# A nanobody against an ANTAR domain-containing protein from Kribbella steppae

The nanobody covers a largely helical surface on this ANTAR domain-containing protein from Kribbella steppae, where a stretch of hydrophobic side chains is bordered by glutamates. All structures and binding effects described here come from computation rather than measurement.

Target sequence: MTVDDHGGSDRQPDDELDHPLVDSRETAALREQATEVLARYHQIELAEAAMLLFVLAEYRDCSVDALAVEVLRKAAARRATPDEPAS

Starting nanobody: QVQLQESGGGLVQPGGSLRLSCAASGFSFSAKVFGWFRQAPGKEREFVAASTARTGTTNYADSVKGRFTISTDNAKNTVYLQMNSLNSGDTAVYYCAAIEFKIDPEDELQFKFYWGQGTQVTVSS

Modelled complex:
Amino acid sequence: MTVDDHGGSDRQPDDELDHPLVDSRETAALREQATEVLARYHQIELAEAAMLLFVLAEYRDCSVDALAVEVLRKAAARRATPDEPAS
Amino acid sequence: QVQLQESGGGLVQPGGSLRLSCAASGFSFSAKVFGWFRQAPGKEREFVAASTARTGTTNYADSVKGRFTISTDNAKNTVYLQMNSLNSGDTAVYYCAAIEFKIDPEDELQFKFYWGQGTQVTVSS
């Protein structure tokens, strides 16, 4: 009697990896925050900043999420040290 | 001067399809990315889809994934949006957009956004 044919669902090893079940909302929030930072920094609309984030990630050969983290890190550094050479 | 001209909008029944086109000209920078945005009545303009010309690398808003396909004809500087399985939430003015930018990994990013005038898509039951 073969009732166990779900090889893809019976073991979920991606739970033991850095799988973002809850983090998918956190990841989306990071992108949204980075979008807001870009929009203010470059004085552009949020929709333009959202496209800019995607474009920059592609041309820097990194994920949108990695770029979003870097954008937020640089913004935090500017707030902590105003004479930081951010430009 | 950069010019973007959309076409292909109109009235369609739910479940129907439309194909939008955007003809572009006048770019000065070598690096360009095309996209589609939309604005529904009373809402802010939102991202729909973007594509680079050389790879077909694409990004879609979650609300349109699996239903919309962006494509480009780099030789004609034309971008398309194939819209399938349309529903009332897709009713909006659709804008073609382009980013021109200078790739300079050591210096400040230089970029310019360009917008078309928009084409109306109306999905009505």
């Amino acid at each position: 009697m073969t009732v166990d044919d779900h090889g893809g669902s019976d073991r979920q090893p991606d739970d033991e990896l850095d799988h973002p079940l809850v983090d998918s909302r956190e990841t989306a929030a990071l992108r949204e925050q980075a979008t807001e930072v870009l929009a203010r920094y470059h004085q552009i609309e949020l929709a333009e900043a959202a496209m800019l984030l995607f474009v920059l990630a592609e041309y820097r050969d990194c994920s949108v999420d990695a770029l979003a983290v870097e954008v937020l890190r640089k913004a935090a550094a500017r707030r902590a040290t105003p004479d930081e050479p951010a430009s | 001067q950069v010019q973007l001209q959309e076409s292909g909008g109109g009235l369609v029944q739910p479940g129907g399809s439309l194909r939008l086109s955007c003809a572009a000209s006048g770019f000065s920078f070598s690096a360009k990315v095309f996209g589609w945005f939309r604005q529904a009545p009373g809402k802010e303009r939102e991202f729909v889809a973007a594509s680079t010309a050389r790879t077909g690398t694409t990004n879609y808003a979650d609300s349109v994934k699996g239903r919309f396909t962006i494509s480009t004809d780099n030789a004609k500087n034309t971008v398309y949006l194939q819209m399938n399985s349309l529903n009332s939430g897709d009713t909006a003015v659709y804008y073609c957009a382009a980013i021109e930018f200078k790739i300079d990994p050591e210096d400040e990013l230089q970029f310019k956004f360009y917008w078309g005038q928009g084409t109306q898509v109306t999905v009505s039951s």

Numbering runs sequentially along each chain and follows no antibody convention. Every swap is in the binder.

At the outset, CDR1 and CDR3 meet the target's Met51 and Val55, with CDR3 also reaching its His42, Ile44, Leu52, Leu56 and Tyr59. CDR2 lies over the target's Phe54 and Glu58, while framework residues engage its Glu45, Ala47 and Glu48. This design is the first running best.

## 1. N59K

Asn59 in CDR2 rests against the target's Phe54. Relative to the running best, N59K seems to leave predicted complex formation unaffected. Lysine keeps the contact, probably through its hydrocarbon stem, and its charge finds no partner.

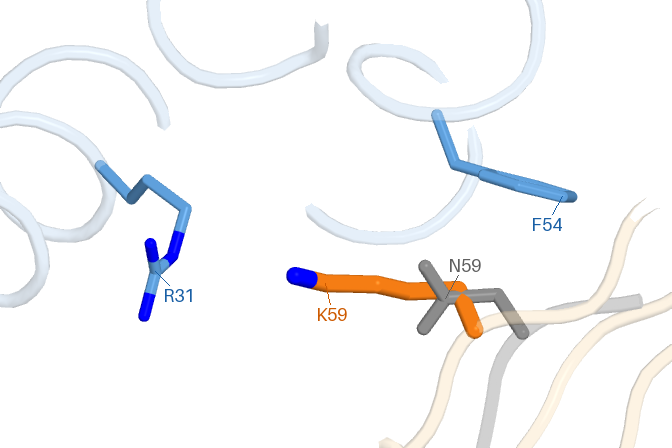
N59K near the target's Arg31 and Phe54, with the old side chain in gray, the new one in orange and target residues in blue. The close-ups each come from a single predicted structure, whose polar contacts are dashed; some don't hold up in repeat predictions, and the text doesn't count them.

## 2. E108P

Glu108 in CDR3 only grazes the target's Tyr41. All told, the E108P variant is predicted to bind no differently. Proline makes no lasting target contact, and the loop apparently accepts its rigid backbone.

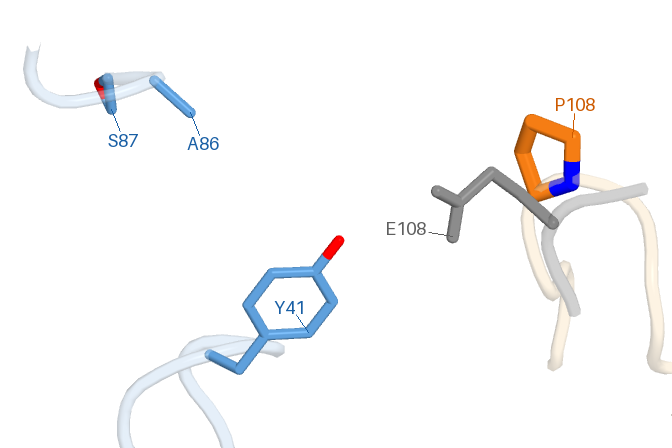
E108P with the target's Tyr41, Ala86 and Ser87.

## 3. E108L

The same glutamate, at the fringe of the target's Tyr41, now becomes leucine. Computed affinity following E108L turns out essentially unchanged. Leucine just brushes the target's Ser87, so this position probably lies too far out to matter much.

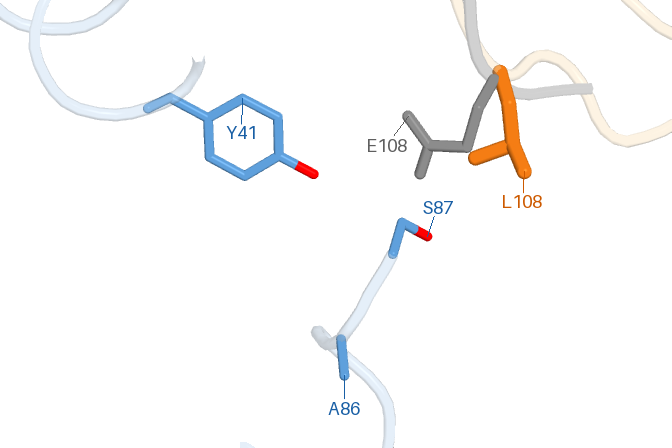
E108L with the target's Tyr41, Ala86 and Ser87.

## 4. G35W+F113H

Gly35 in CDR1 skims the target's Met51, and Phe113 in CDR3 presses against its Glu48 and Met51. When introduced into this binder, G35W+F113H impairs predicted binding. The variant cannot be placed reliably on the target. Tryptophan may crowd a space that suits glycine, or histidine may be a poor neighbor for methionine; this pair cannot separate the two.

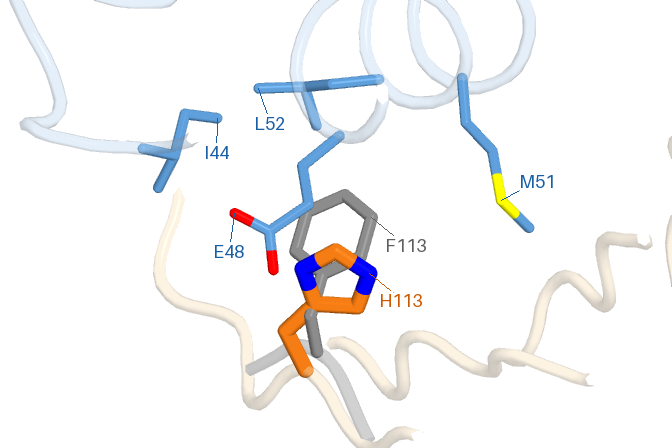
F113H, with the variant laid onto the earlier design's pose, near the target's Glu48, Met51 and Leu52.

## 5. T57L+F101W

Thr57 in CDR2 hydrogen-bonds to the target's Glu58, while Phe101 in CDR3 lies against its Val55 and Tyr59. Against the running best, T57L+F101W likely ties on predicted binding. Leucine loses hold of the target, tryptophan keeps both of phenylalanine's partners, and the binder's Ile99 gains the target's Leu52. The swaps may be individually neutral or may offset each other.

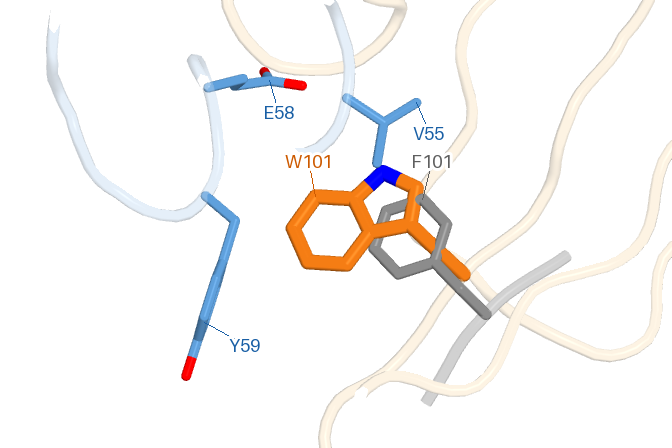
F101W with the target's Val55, Glu58 and Tyr59.

## 6. F101E+L109M

In CDR3, Phe101 covers the target's Val55 and Tyr59, and Leu109 meets its Leu56. Relative to the running best, F101E+L109M seems to disfavor complex formation in the model. No dependable binding arrangement emerges. Putting a carboxylate on a hydrophobic patch is a plausible cost, although neither swap is tested alone.

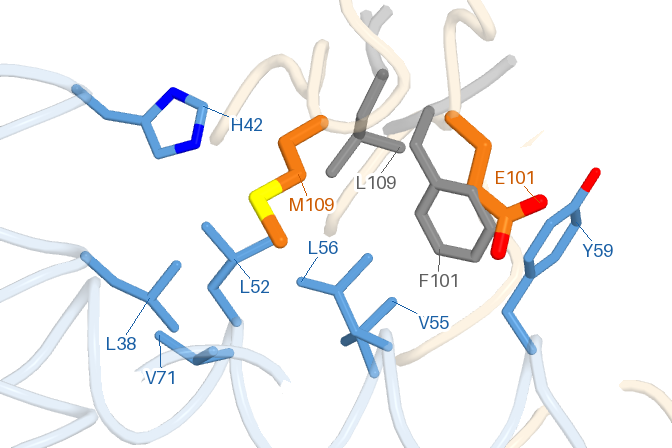
F101E+L109M with the target's Leu52, Val55, Leu56 and Tyr59.

## 7. R54Y+F111K

Arg54 in CDR2 lightly touches the target's Tyr59, while Phe111 in CDR3 nestles among its His42, Ile44 and Leu52. All told, the R54Y+F111K variant is predicted to bind more weakly. Tyrosine has no stable contact, lysine retains only Leu52, and the binder's Phe113 loses the target's Met51. Thinner hydrophobic packing around CDR3 may be responsible, but the CDR2 swap could contribute.

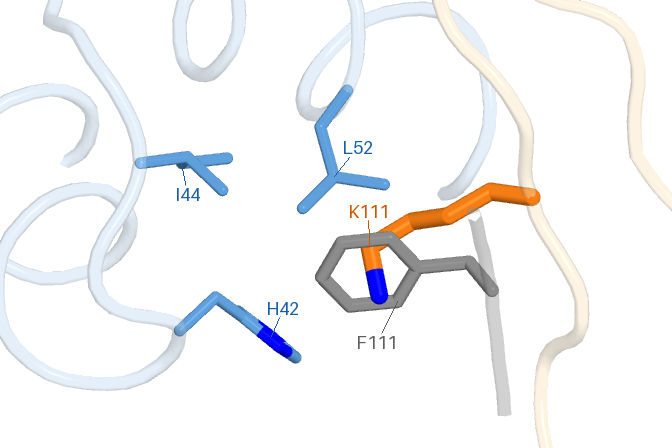
F111K with the target's His42, Ile44 and Leu52.

## 8. T52R

Thr52 in CDR2 sits against the target's Glu58. Modelled affinity following T52R comes out about the same. Arginine still touches Glu58 but forms no salt bridge, a reminder that neighboring opposite charges need the right geometry to pair.

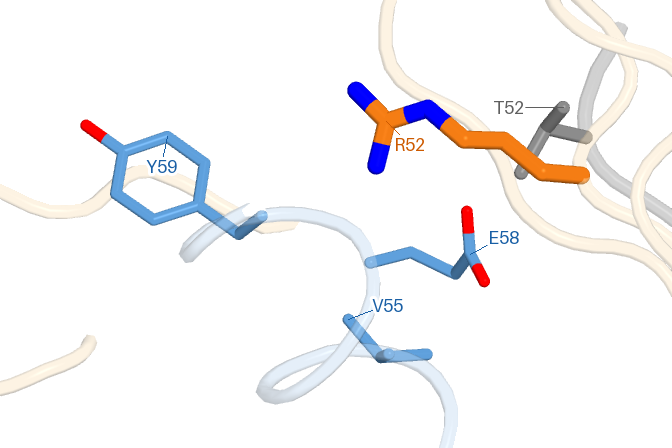
T52R with the target's Val55, Glu58 and Tyr59.

## 9. F101Y

This swap adds a hydroxyl to Phe101, the CDR3 ring against the target's Val55 and Tyr59. In this binder, F101Y has no clear effect on predicted binding. Tyrosine keeps Val55 and trades Tyr59 for a hydrogen bond to the target's Glu58. The binder's Phe47 and Ile99 also pick up the target's Phe54 and Leu52, respectively. The gains and the loss may balance.

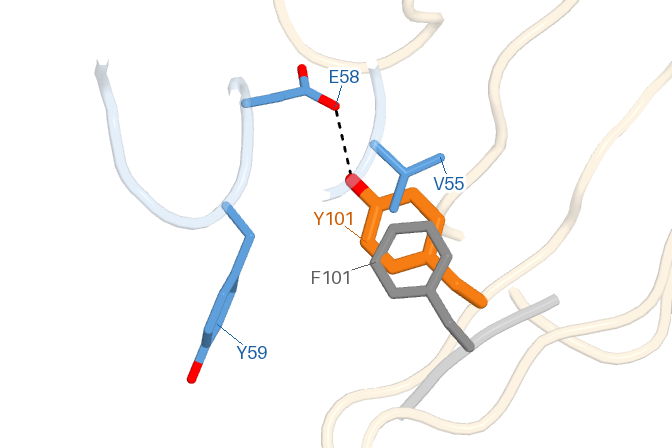
F101Y with the target's Val55, Glu58 and Tyr59.

## 10. N59E

Asn59, the CDR2 neighbor of the target's Phe54, now takes a negative charge. Against the running best, N59E is a likely tie in computed binding. Glutamate stays on Phe54. Elsewhere, the binder's Arg54 gains a salt bridge and a backbone hydrogen bond with the target's Glu58, while its Phe113 loses the target's Met51. Position 59 appears indifferent to the sign of its charge.

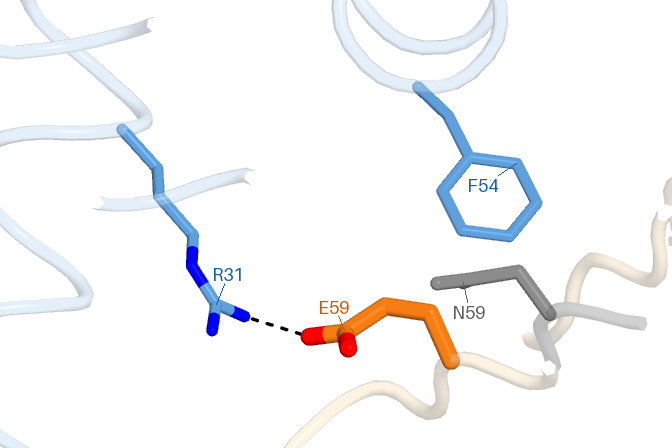
N59E with the target's Arg31 and Phe54.

## 11. I99W

Ile99 in CDR3 fits against the target's Met51 and Val55. Relative to the running best, I99W is predicted to disfavor complex formation. The resulting complex is too uncertain to read contacts from. Both residues are hydrophobic, so the likely difficulty is the bulk of an indole at the center of the interface.

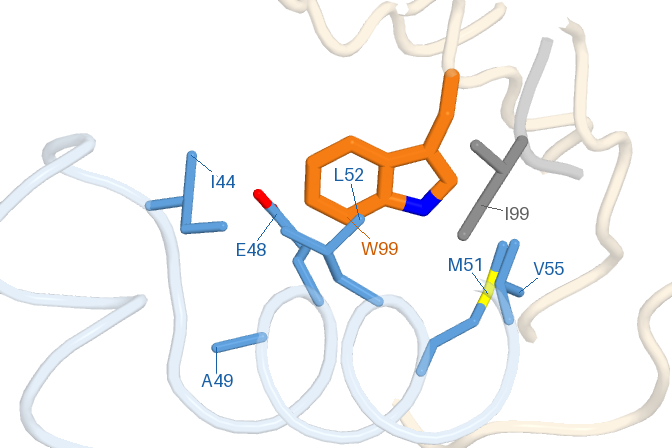
I99W with the target's Met51, Leu52 and Val55.

## 12. L109M+F113T

In CDR3, Leu109 contacts the target's Leu56, and Phe113 its Glu48 and Met51. All told, the L109M+F113T variant is expected to bind no differently. Methionine preserves the Leu56 contact. Threonine gives up Met51 but hydrogen-bonds to Glu48, which may compensate. Since L109M is tolerated here, F101E becomes the likelier source of the loss in candidate 6.

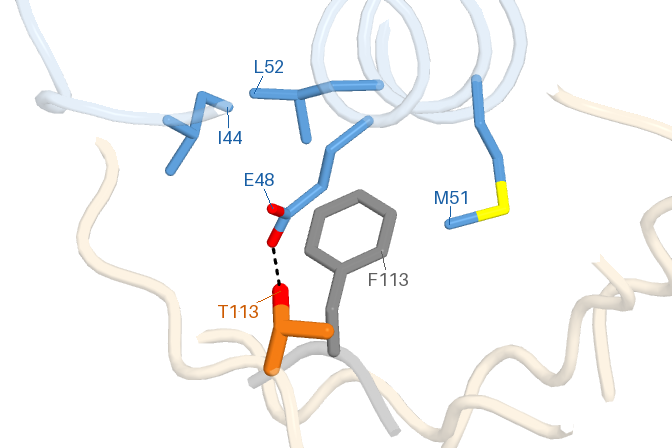
F113T with the target's Glu48, Met51 and Leu52.

## 13. F111Y+F113H

Phe111 lies among the target's His42, Ile44 and Leu52, with its CDR3 neighbor Phe113 on the target's Glu48 and Met51. Predicted affinity following F111Y+F113H turns out lower. The model settles on no convincing complex. Both swaps bring polar atoms to largely hydrophobic contacts, but F113H, shared with candidate 4, is the common suspect.

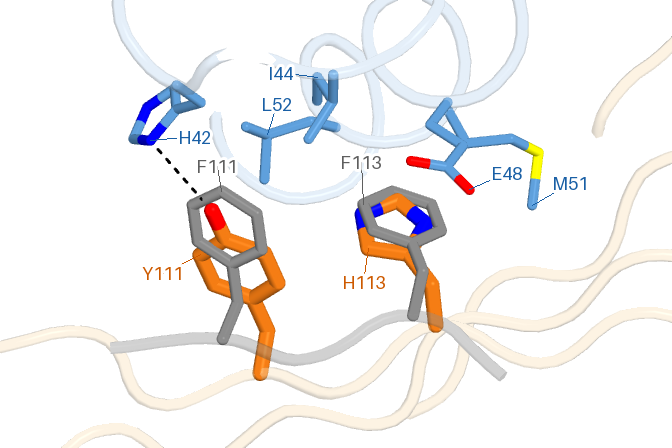
F111Y+F113H with the target's His42, Ile44, Glu48, Met51 and Leu52.

## 14. V33I

Val33 in CDR1 touches the target's Met51 and Val55. When introduced into this binder, V33I greatly improves predicted binding and becomes the running best. Isoleucine keeps Val55 and reaches the target's Phe54 in place of Met51. In the framework, Phe47 now meets the target's Ala50 and Met51, and Asp62 forms a salt bridge with its Arg31. One extra carbon seems to seat the whole binder more snugly against the helix.

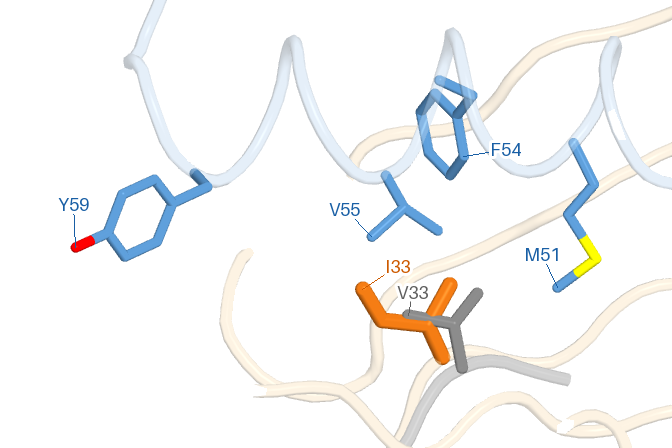
V33I with the target's Met51, Phe54 and Val55.

## 15. F113H

With Ile33 in place, Phe113 in CDR3 still leans on the target's Glu48 and Met51. Against the running best, F113H likely loses by a wide margin in predicted binding. No trustworthy placement is found, and this time histidine is the only change. Polarity alone is an inadequate explanation, since threonine is tolerated in candidate 12. The imidazole may preserve neither phenylalanine's packing nor threonine's hydrogen bond.

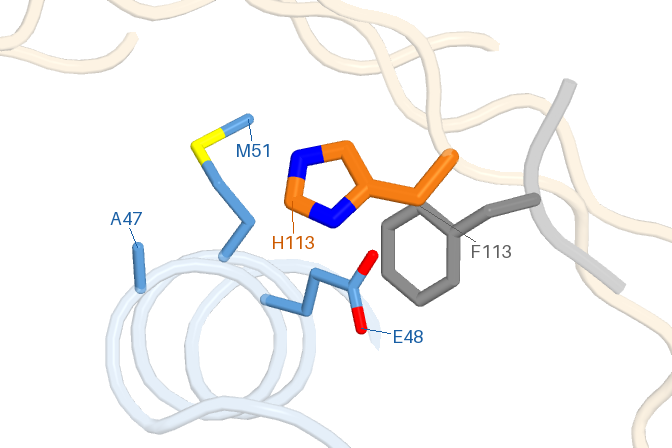
F113H with the target's Ala47, Glu48 and Met51.

## 16. S51F+D107Q

Ser51 in CDR2 has only glancing contact with the target's Phe54, and Asp107 in CDR3 forms a salt bridge with its Lys74. Relative to the running best, S51F+D107Q seems to leave modelled complex formation unaffected. Phenylalanine gets no better purchase on Phe54, and glutamine lets go of the target. The binder's Arg54 gains a salt bridge to the target's Asp61 and a hydrogen bond to its Glu58 backbone, perhaps offsetting the lost charge pair.

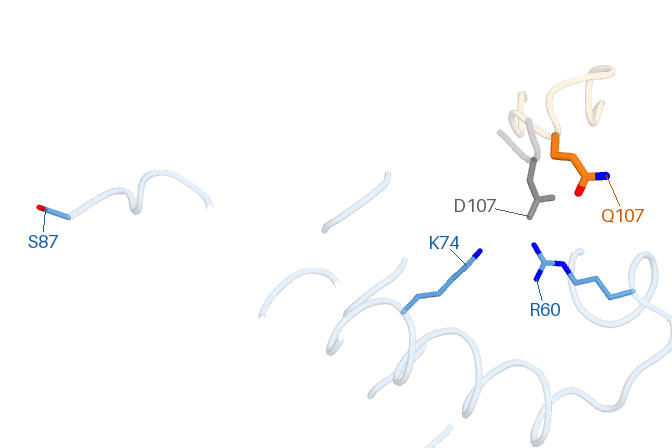
D107Q with the target's Arg60, Lys74 and Ser87.

## 17. T57R+L109Y

Thr57 in CDR2 touches the target's Phe54 and hydrogen-bonds to its Glu58, while Leu109 in CDR3 rests on its Leu52 and Leu56. All told, the T57R+L109Y variant is predicted to bind more strongly, and it takes over as the running best.

Arginine keeps Phe54 and forms a salt bridge with Glu58. Tyrosine keeps both leucines and extends to the target's His42, adding packing and a hydrogen bond. The binder's Phe101 also gains those leucines. Better charge pairing and fuller hydrophobic coverage could both help, and the credit cannot be divided.

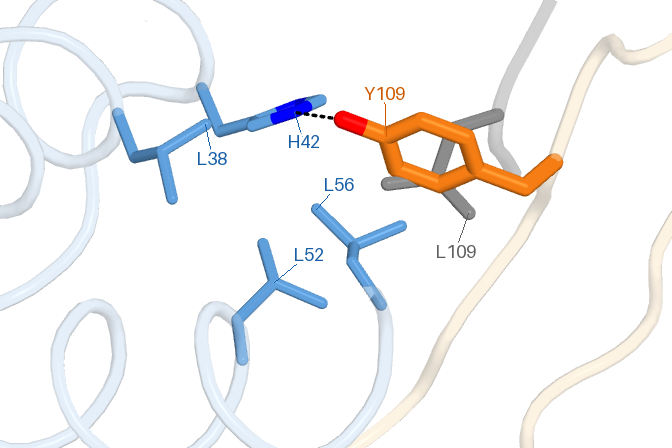
L109Y with the target's Leu38, His42, Leu52 and Leu56.

## 18. T52N+D107G

Thr52 in CDR2 abuts the target's Glu58, and Asp107 in CDR3 now merely brushes its Arg60. Computed affinity following T52N+D107G turns out higher, making this the running best. Asparagine hydrogen-bonds to Glu58 and adds contact with the target's Phe54, while glycine has no persistent contact. The amide may suit this spot better than the arginine of candidate 8, though glycine could also help by relaxing the loop.

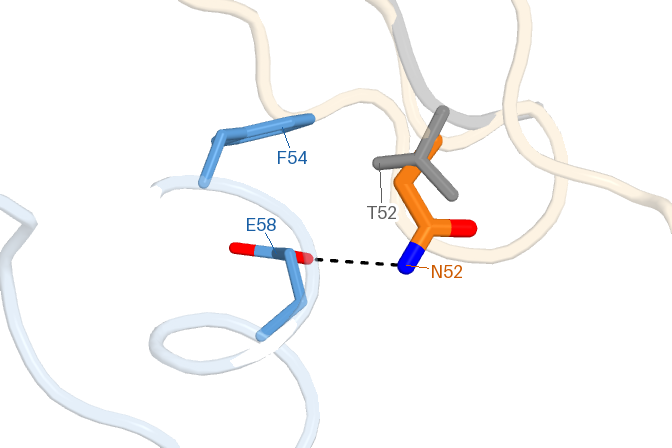
T52N with the target's Phe54 and Glu58.

## 19. R57L+N59H

In CDR2, Arg57 now forms salt bridges with the target's Glu58 and Asp61, and Asn59 lies against its Phe54. In this binder, R57L+N59H has no evident effect on predicted binding, so the running best stands. Leucine touches Glu58 without pairing charges, while histidine keeps Phe54 and adds the target's Val64. Either the new packing compensates, or the salt bridges contribute less than their appearance suggests.

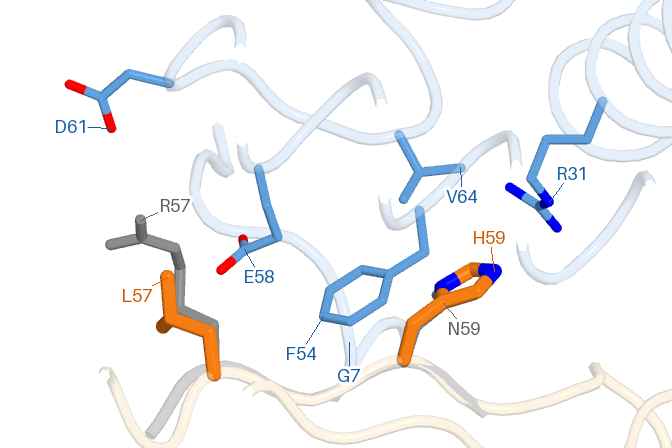
R57L+N59H with the target's Phe54, Glu58, Asp61 and Val64.

## The resulting design

The best design overall is candidate 18, which carries V33I+T52N+T57R+D107G+L109Y. Its predicted binding is far better than that of the starting nanobody, and its interface is modelled with confidence.

Final sequence: QVQLQESGGGLVQPGGSLRLSCAASGFSFSAKIFGWFRQAPGKEREFVAASNARTGRTNYADSVKGRFTISTDNAKNTVYLQMNSLNSGDTAVYYCAAIEFKIDPEGEYQFKFYWGQGTQVTVSS

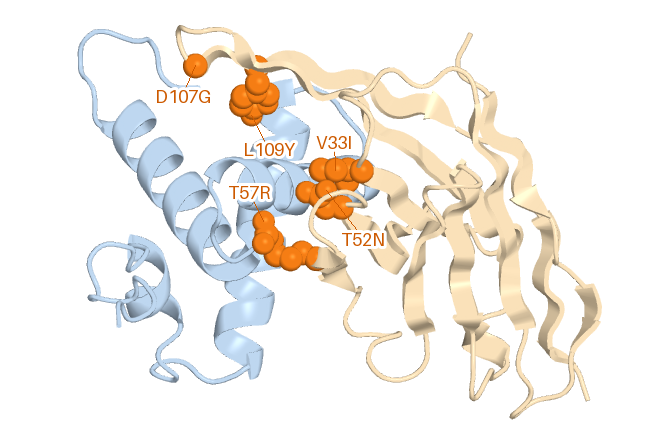
The whole final complex, with the target in pale blue, the binder in pale orange and side chains that differ from the start as orange spheres.

## What this target wants from a binder

The predictions favor closely fitted hydrophobic side chains over the target's Met51, Phe54 and Val55. Isoleucine at binder position 33 is the one gain traced to a single swap, supported by Ile99 and the framework's Phe37 and Phe47.

Along CDR3, they favor an aromatic ring at position 101, Phe111 against the target's His42, Ile44 and Leu52, and Phe113 against its Glu48 and Met51. Tyr109, introduced in a pair, combines packing with a hydrogen bond to the target's His42.

At the acidic edge, the preferred design offers hydrogen-bond donors to the target's Glu58 through Asn52, Thr55 and Arg57, although the arginine appears replaceable. The binder's Arg45 and Asp62 pair with the target's Glu45 and Arg31. Binder positions 59 and 108 tolerate varied side chains without a predicted gain.

The predictions argue most clearly against histidine at binder position 113 and tryptophan at 99. On weaker evidence from paired swaps, they also discourage glutamate at 101, lysine or tyrosine at 111, and tryptophan at 35.